# A minibinder against a helical surface of phosphoenolpyruvate carboxylase

The binder covers a largely helical surface of bacterial phosphoenolpyruvate carboxylase, where leucines and aromatic rings lie among arginines and lysines.

Target sequence: MKLQQALGSSHPEPYREYLRDTRERLKATRHWLAEKLHGNDADDSQVIKTKDELLQPLLLCYRSLLACNLPEIANGKLLDFIYRVNSFGIELLKLDIR

Starting binder, 68 residues: NKAQKDIDELIFDFFLIIFLLLLKKNFDYDEIPKRIKSIAKDLLSDEQLDELFKFFEKIKKKRKKRKN

A model of the two together, with the target as the first chain:
Amino acid sequence: MKLQQALGSSHPEPYREYLRDTRERLKATRHWLAEKLHGNDADDSQVIKTKDELLQPLLLCYRSLLACNLPEIANGKLLDFIYRVNSFGIELLKLDIR
Amino acid sequence: NKAQKDIDELIFDFFLIIFLLLLKKNFDYDEIPKRIKSIAKDLLSDEQLDELFKFFEKIKKKRKKRKN
Repeated sequence: MKLQQALGSSHPEPYREYLRDTRERLKATRHWLAEKLHGNDADDSQVIKTKDELLQPLLLCYRSLLACNLPEIANGKLLDFIYRVNSFGIELLKLDIR
Repeated sequence: NKAQKDIDELIFDFFLIIFLLLLKKNFDYDEIPKRIKSIAKDLLSDEQLDELFKFFEKIKKKRKKRKN
């Protein structure tokens, strides 16, 4: 079980990097929206503007979790969230943020 | 597990954004919590929902003081 031993103790954990990057962009998006609500301009270079900009890193995270033998985490809330973003969030995430 | 915690916080941050988007689009203030609660079903705990709604109330008070 040499291959599974390497997988079972795997570091790096790429799913953590995908999550961190996505959270930073969500924080940037939140900050941008808050500034716009106060009538200010803010940098939008890191803002998530489309559904795919959120879905793609979530799908990468999902696949990475499975590859790291963490199916309980992948198939739990993360999968449910991916479905909700895909089926429902398209209007909200595609709305003109500008 | 750290991964699960990161996922939970990511989901919470997403719903903060949805609140802000709905406010920006001038959705009915009474309808925003109802819509978020429906969308976030089983994704956020009752404690997380309560925290989210407290954040919403703070923003709503600020907007009322300005113009809304």

All structures and outcomes here are computed, not measured. Residues belong to the binder unless marked as the target's.

## Variant 1

With leucine in place of Phe14, phenylalanine in place of Leu21 and isoleucine in place of Lys41, predicted affinity sinks far below the parent sequence, the best design so far. On the first helix, position 14 loses target Val85 and Leu93, and position 21 loses target Leu92, suggesting poorer hydrophobic fit. Loop residue 41 also releases target Arg84.

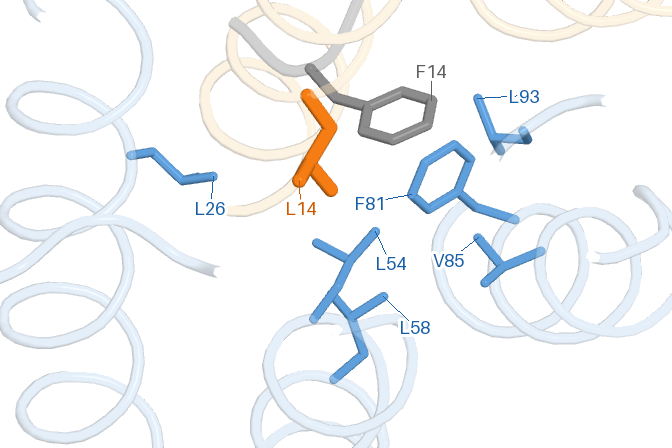
Leucine (orange) in place of Phe14 (gray), with target Leu26, Phe81 and Val85 (blue). In every panel, a dashed line is a polar contact in that particular model; a bond that most other predictions lack is treated as absent in the text.

## Variant 2

Serine in place of Glu9, leucine in place of Ile11, alanine in place of Ile18 and asparagine in place of Leu43 make for a much worse predicted binder. No reliable pose emerges, so reduced packing against target Phe81 and Leu92 is only a guess.

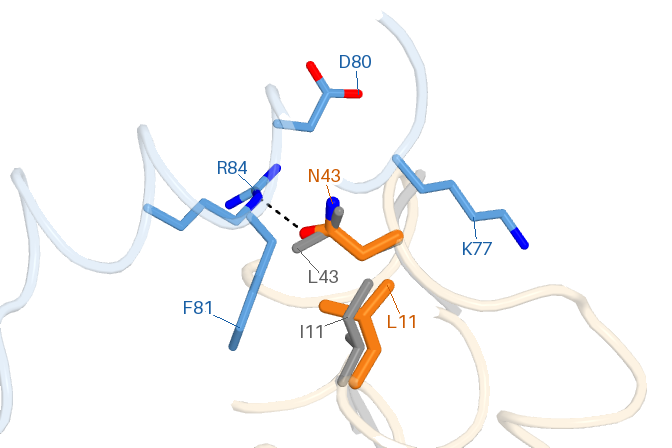
Asparagine in place of Leu43 and leucine in place of Ile11, with target Phe81 and Arg84.

## Variant 3

Per the model, isoleucine in place of Ala3, glutamine in place of Ile17 and tryptophan in place of Asp42 severely impair recognition. The binder cannot be placed confidently. Ile17 meets target Leu26, Thr29 and Arg30, where an amide may be costly to bury.

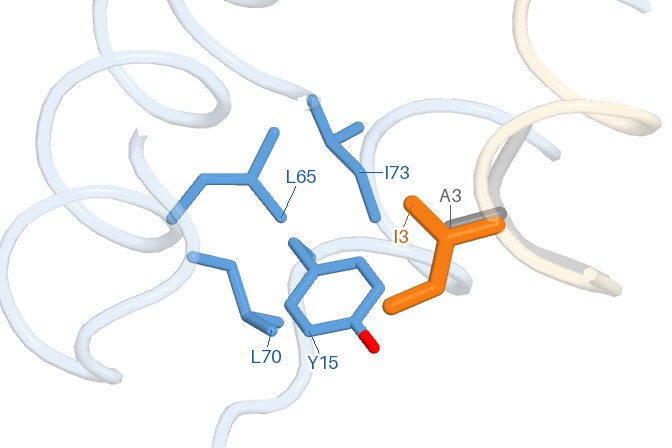
Isoleucine in place of Ala3, with target Tyr15 and Ile73.

## Variant 4

Once leucine in place of Ile7 and serine in place of Asp8 are introduced, the modelled interaction weakens. Position 7 trades target Leu19 for target Lys77, while serine cannot keep Asp8's salt bridge to that lysine. Either loss could matter.

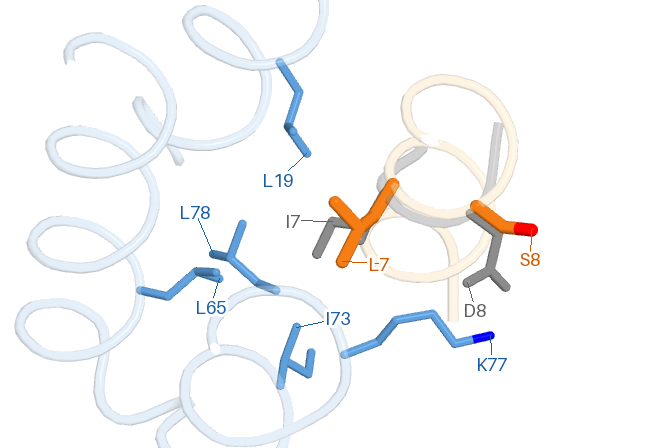
Leucine in place of Ile7 and serine in place of Asp8, with target Leu19 and Lys77.

## Variant 5

With lysine in place of Glu9, arginine in place of Lys41 and asparagine in place of Asp42, computed affinity is on par with the parent sequence. Lys9 still rests against target Arg23, so the lost salt bridge looks dispensable.

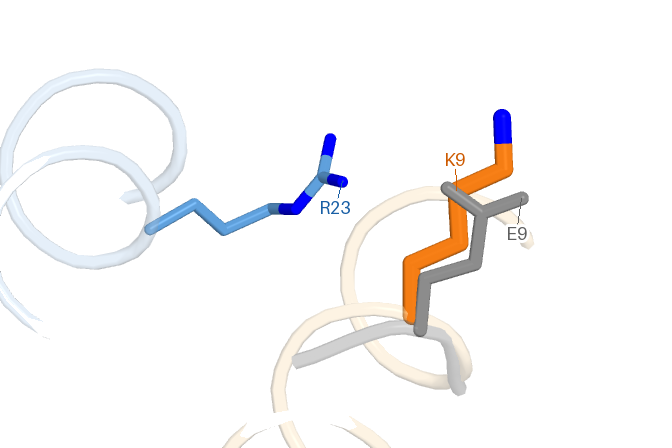
Lysine in place of Glu9, with target Arg23.

## Variant 6

Tyrosine in place of Phe14, leucine in place of Lys24 and tyrosine in place of Arg66 seem to help predicted binding. Tyr14 hydrogen-bonds to the backbone of target Gly89, and Leu24 adds packing against target Leu33 and Lys36. Either could explain the gain, while Tyr66 makes no stable contact. All three are carried forward.

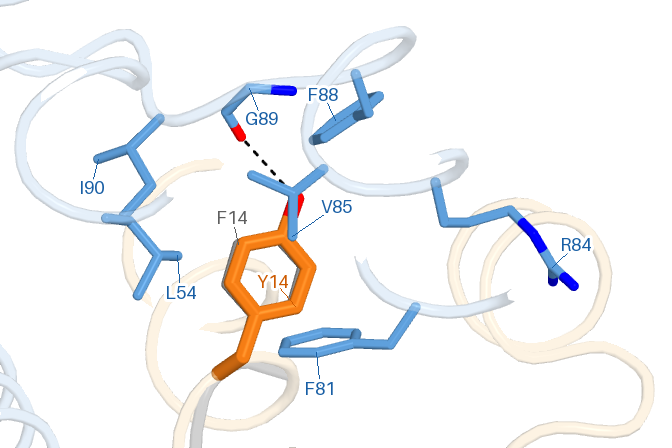
Tyrosine in place of Phe14, with target Phe81, Val85 and Gly89.

## Variant 7

With proline in place of Ala3 and valine in place of Ile17, predicted affinity rises above the parent sequence. Proline, often comfortable in a helix's first turn, adds target Leu65. Val17 stays hydrophobic and exchanges target Leu33 for target Ile90. Both mutations are kept.

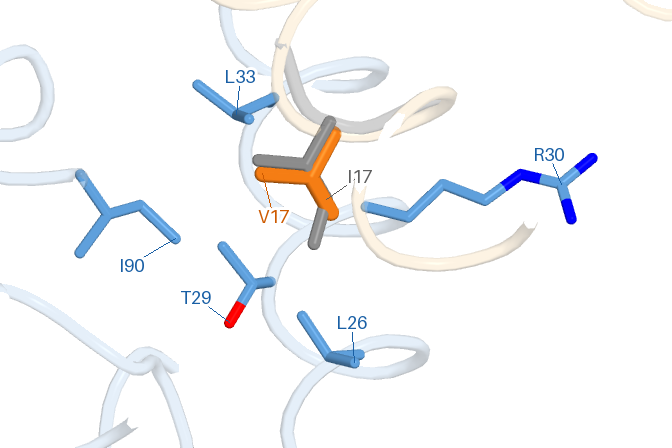
Valine in place of Ile17, with target Leu26, Leu33 and Ile90.

## Variant 8

Asparagine in place of Glu9, glutamine in place of both Leu16 and Ile59, and histidine in place of Arg63 make for a better predicted binder. Their own contacts hardly explain it, changing only by a lost salt bridge to target Arg23. Elsewhere, third-helix Phe55 and Tyr66 gain target Arg30 and His38, respectively. This becomes the parent sequence.

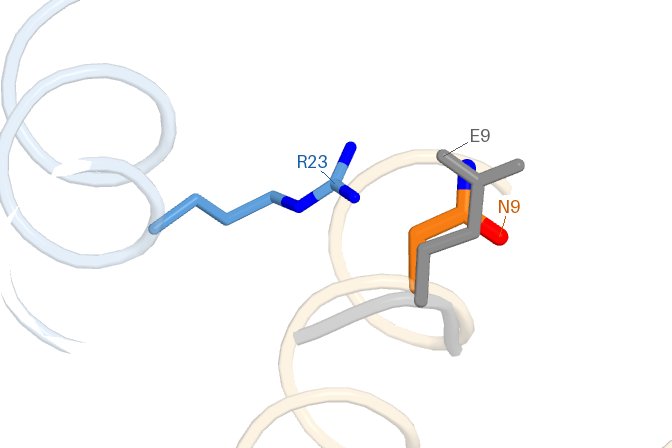
Asparagine in place of Glu9, with target Arg23.

## Variant 9

Per the model, valine in place of Ile7 and glutamate in place of both Ile11 and Leu24 greatly impair recognition. Glu24 gains a salt bridge to target Lys36 but loses target Leu33, and Val7 misses target Leu19. Glu11 puts a charge against target Phe81, probably an unfavorable pairing.

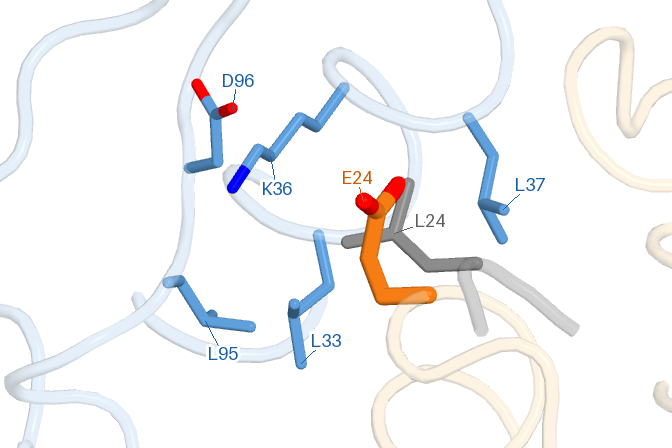
Glutamate in place of Leu24, with target Leu33 and Lys36.

## Variant 10

Once lysine in place of Ile7, phenylalanine in place of Tyr14 and histidine in place of Tyr66 are introduced, the modelled interaction weakens sharply. The binder shifts, and the hydrogen bond to target Gly89 disappears. Lys7 abandons target Leu19 and Leu78, plausibly because its charge prefers water.

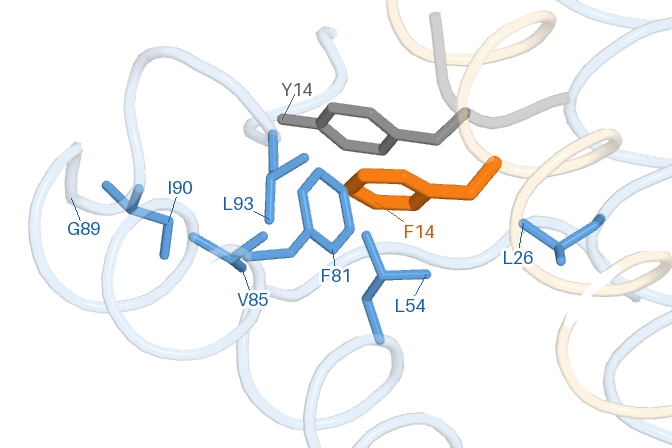
Phenylalanine in place of Tyr14, with target Phe81 and Gly89.

## Variant 11

With tryptophan in place of Asn9, phenylalanine in place of Tyr14 and alanine in place of Leu20, computed affinity roughly matches the parent sequence. Trp9 only grazes target Arg23, and Ala20 retains target Leu33. Phe14 preserves the ring's packing, suggesting the hydroxyl is optional, although new contacts elsewhere may compensate.

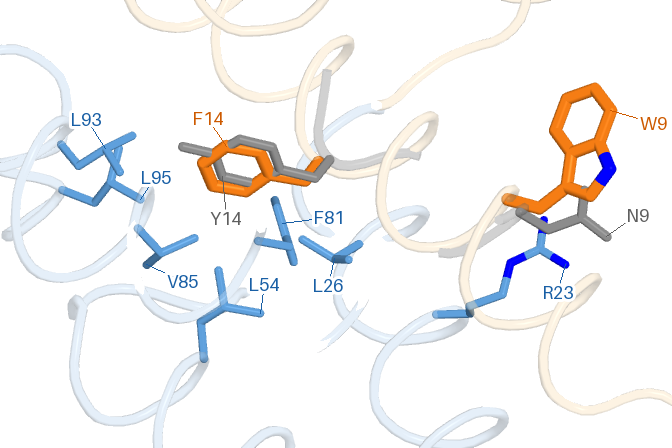
Phenylalanine in place of Tyr14 and tryptophan in place of Asn9, with target Arg23 and Phe81.

## Variant 12

Glutamine in place of both Lys25 and Ile39 seems neutral for predicted binding. Gln25 hydrogen-bonds to the backbone of target Leu92, and second-helix Gln39 lies against target Arg84 and Phe88, without evident benefit.

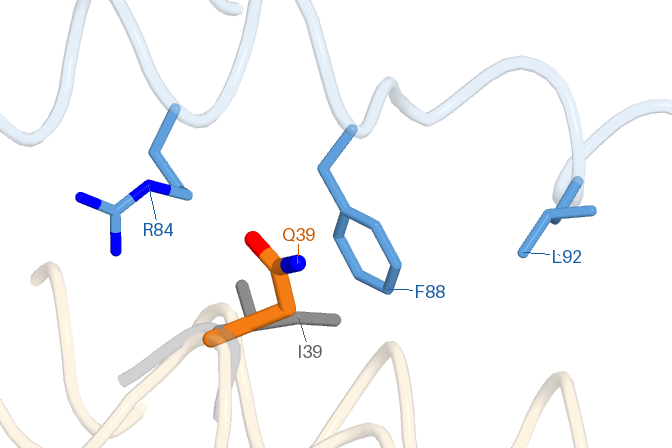
Glutamine in place of Ile39, with target Arg84 and Phe88.

## Variant 13

With leucine in place of Ile11, phenylalanine in place of both Tyr14 and Lys62, and tryptophan in place of Leu43, predicted affinity falls below the parent sequence. Trp43 gains target Lys77, but Ile39 and Lys41 lose their backbone hydrogen bonds to target Arg84. The bulky indole may displace the loop.

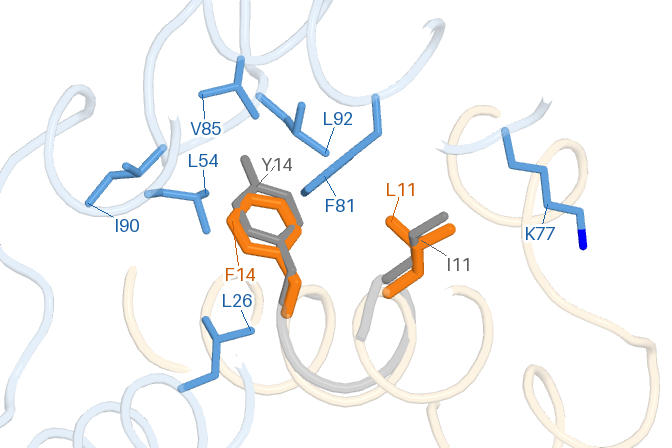
Phenylalanine in place of Tyr14 and leucine in place of Ile11, with target Lys77 and Phe81.

## Variant 14

Proline in place of Asp8 and asparagine in place of Tyr14 make for a far worse predicted binder. Asn14 loses target Leu54, Val85 and Gly89, and the binder moves. Proline removes the salt bridge to target Lys77 and may distort the helix.

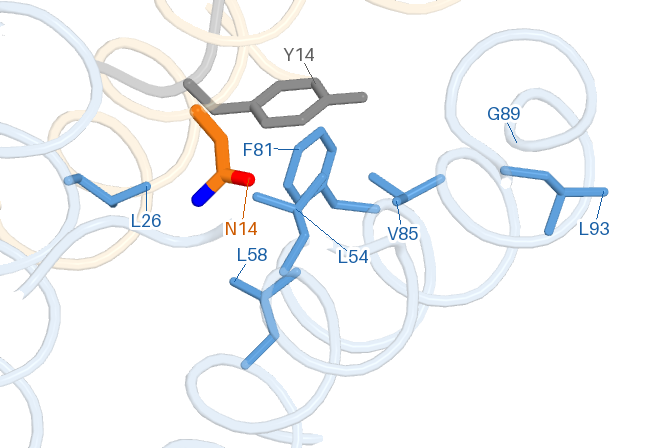
Asparagine in place of Tyr14, with target Leu54, Val85 and Gly89.

## Variant 15

Per the model, glutamate in place of Asp6, asparagine in place of Ile18, arginine in place of Phe55 and methionine in place of Tyr66 probably leave recognition intact. Asn18 keeps target Leu92, and Met66 keeps target His38. Even Arg55 near target Arg30 is tolerated, suggesting these positions are peripheral.

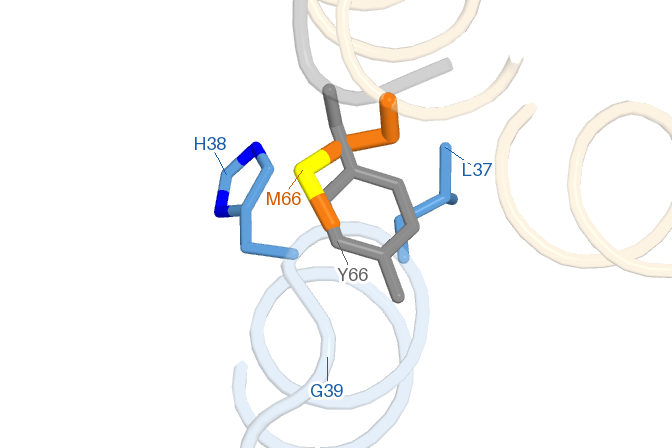
Methionine in place of Tyr66, with target His38 and Gly39.

## Variant 16

Once isoleucine in place of Leu21, valine in place of Ile39 and glutamate in place of Lys41 are introduced, the modelled interaction persists essentially unaltered. Ile21 retains target Leu33 and Leu92. Glu41 releases target Arg84, but Asp42 forms a salt bridge there, perhaps compensating.

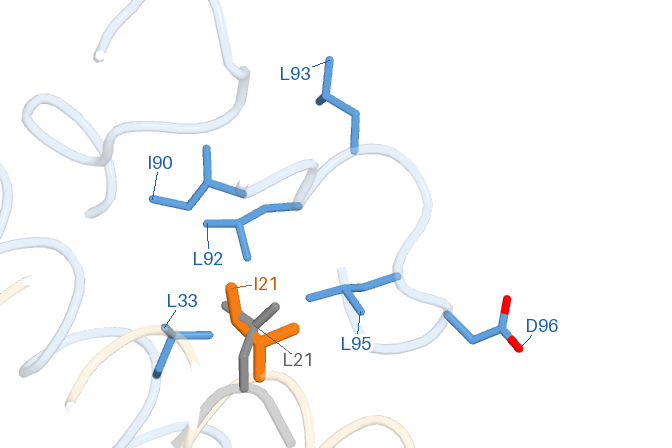
Isoleucine in place of Leu21, with target Leu33 and Leu92.

## Variant 17

With methionine in place of Ile7, aspartate in place of both Leu10 and Phe55, and phenylalanine in place of Val17, computed affinity declines steeply. Asp10 finds polar partners in target Tyr15 and Arg23 but forfeits target Leu19, Leu26, Leu58 and Phe81. The new bonds probably cannot repay that lost burial, though the other mutations may contribute.

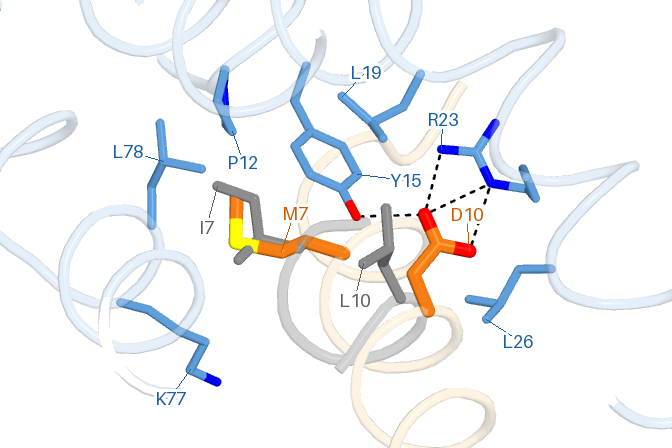
Aspartate in place of Leu10 and methionine in place of Ile7, with target Tyr15 and Arg23.

## Variant 18

Phenylalanine in place of both Tyr14 and Ile39, valine in place of Ile18 and glutamate in place of Lys62 seem neutral for predicted binding. Phe14 still meets target Leu26, Leu54 and Phe81, again suggesting the ring suffices. Val18 loses steady contact at no apparent cost.

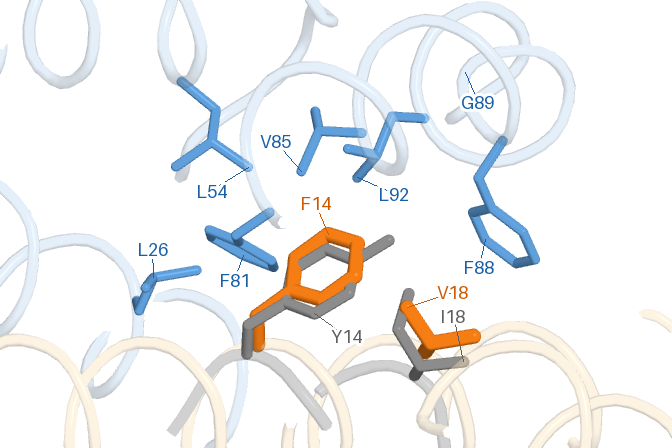
Phenylalanine in place of Tyr14 and valine in place of Ile18, with target Phe81 and Leu92.

## Variant 19

With valine in place of Pro3, aspartate in place of Leu43, serine in place of Lys62 and tyrosine in place of His63, predicted affinity drops below the parent sequence. Val3 and Tyr63 keep their partners. Asp43 exchanges packing against target Asp80, Phe81 and Arg84 for a salt bridge to that arginine, probably a poor trade.

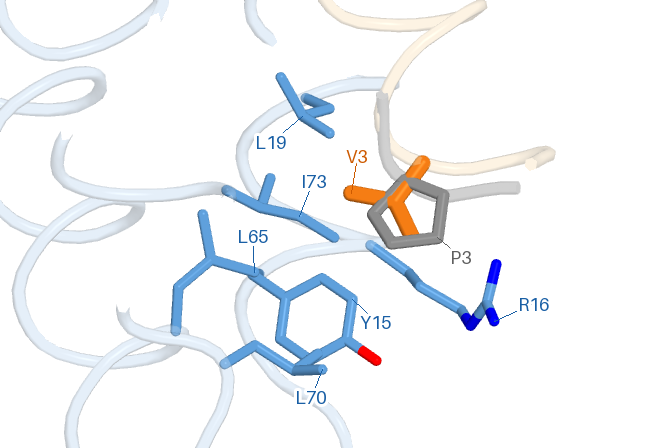
Valine in place of Pro3, with target Tyr15 and Ile73.

## The resulting design

Variant 8 is the best overall, predicted to bind far better than the start. It carries Pro3, Asn9, Tyr14, Gln16, Val17, Leu24, Gln59, His63 and Tyr66.

Final sequence: NKPQKDIDNLIFDYFQVIFLLLLLKNFDYDEIPKRIKSIAKDLLSDEQLDELFKFFEKQKKKHKKYKN

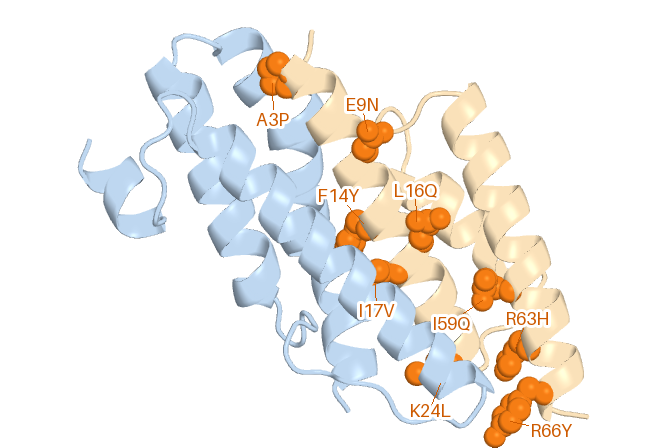
The final complex, with the target pale blue, the binder pale orange and mutated side chains as orange spheres.

## What this target wants

Because mutations come in groups, individual preferences are inferred. The predictions favor a hydrophobic stripe along the first helix: isoleucines at 7 and 11, leucine at 10 and an aromatic ring at 14, together covering target Leu19, Leu26, Leu54 and Phe81. Aliphatic side chains at 17, 21 and 24 extend it toward target Leu33 and Leu37. Alongside, they favor Asp8 opposite target Lys77 and Leu43 against target Phe81.

Positions 9, 18, 39 and 66 appear permissive. The predictions disfavor charges within the stripe, a nonaromatic residue at 14, proline inside the helix beyond its first turn, and giving up hydrophobic packing to gain a salt bridge.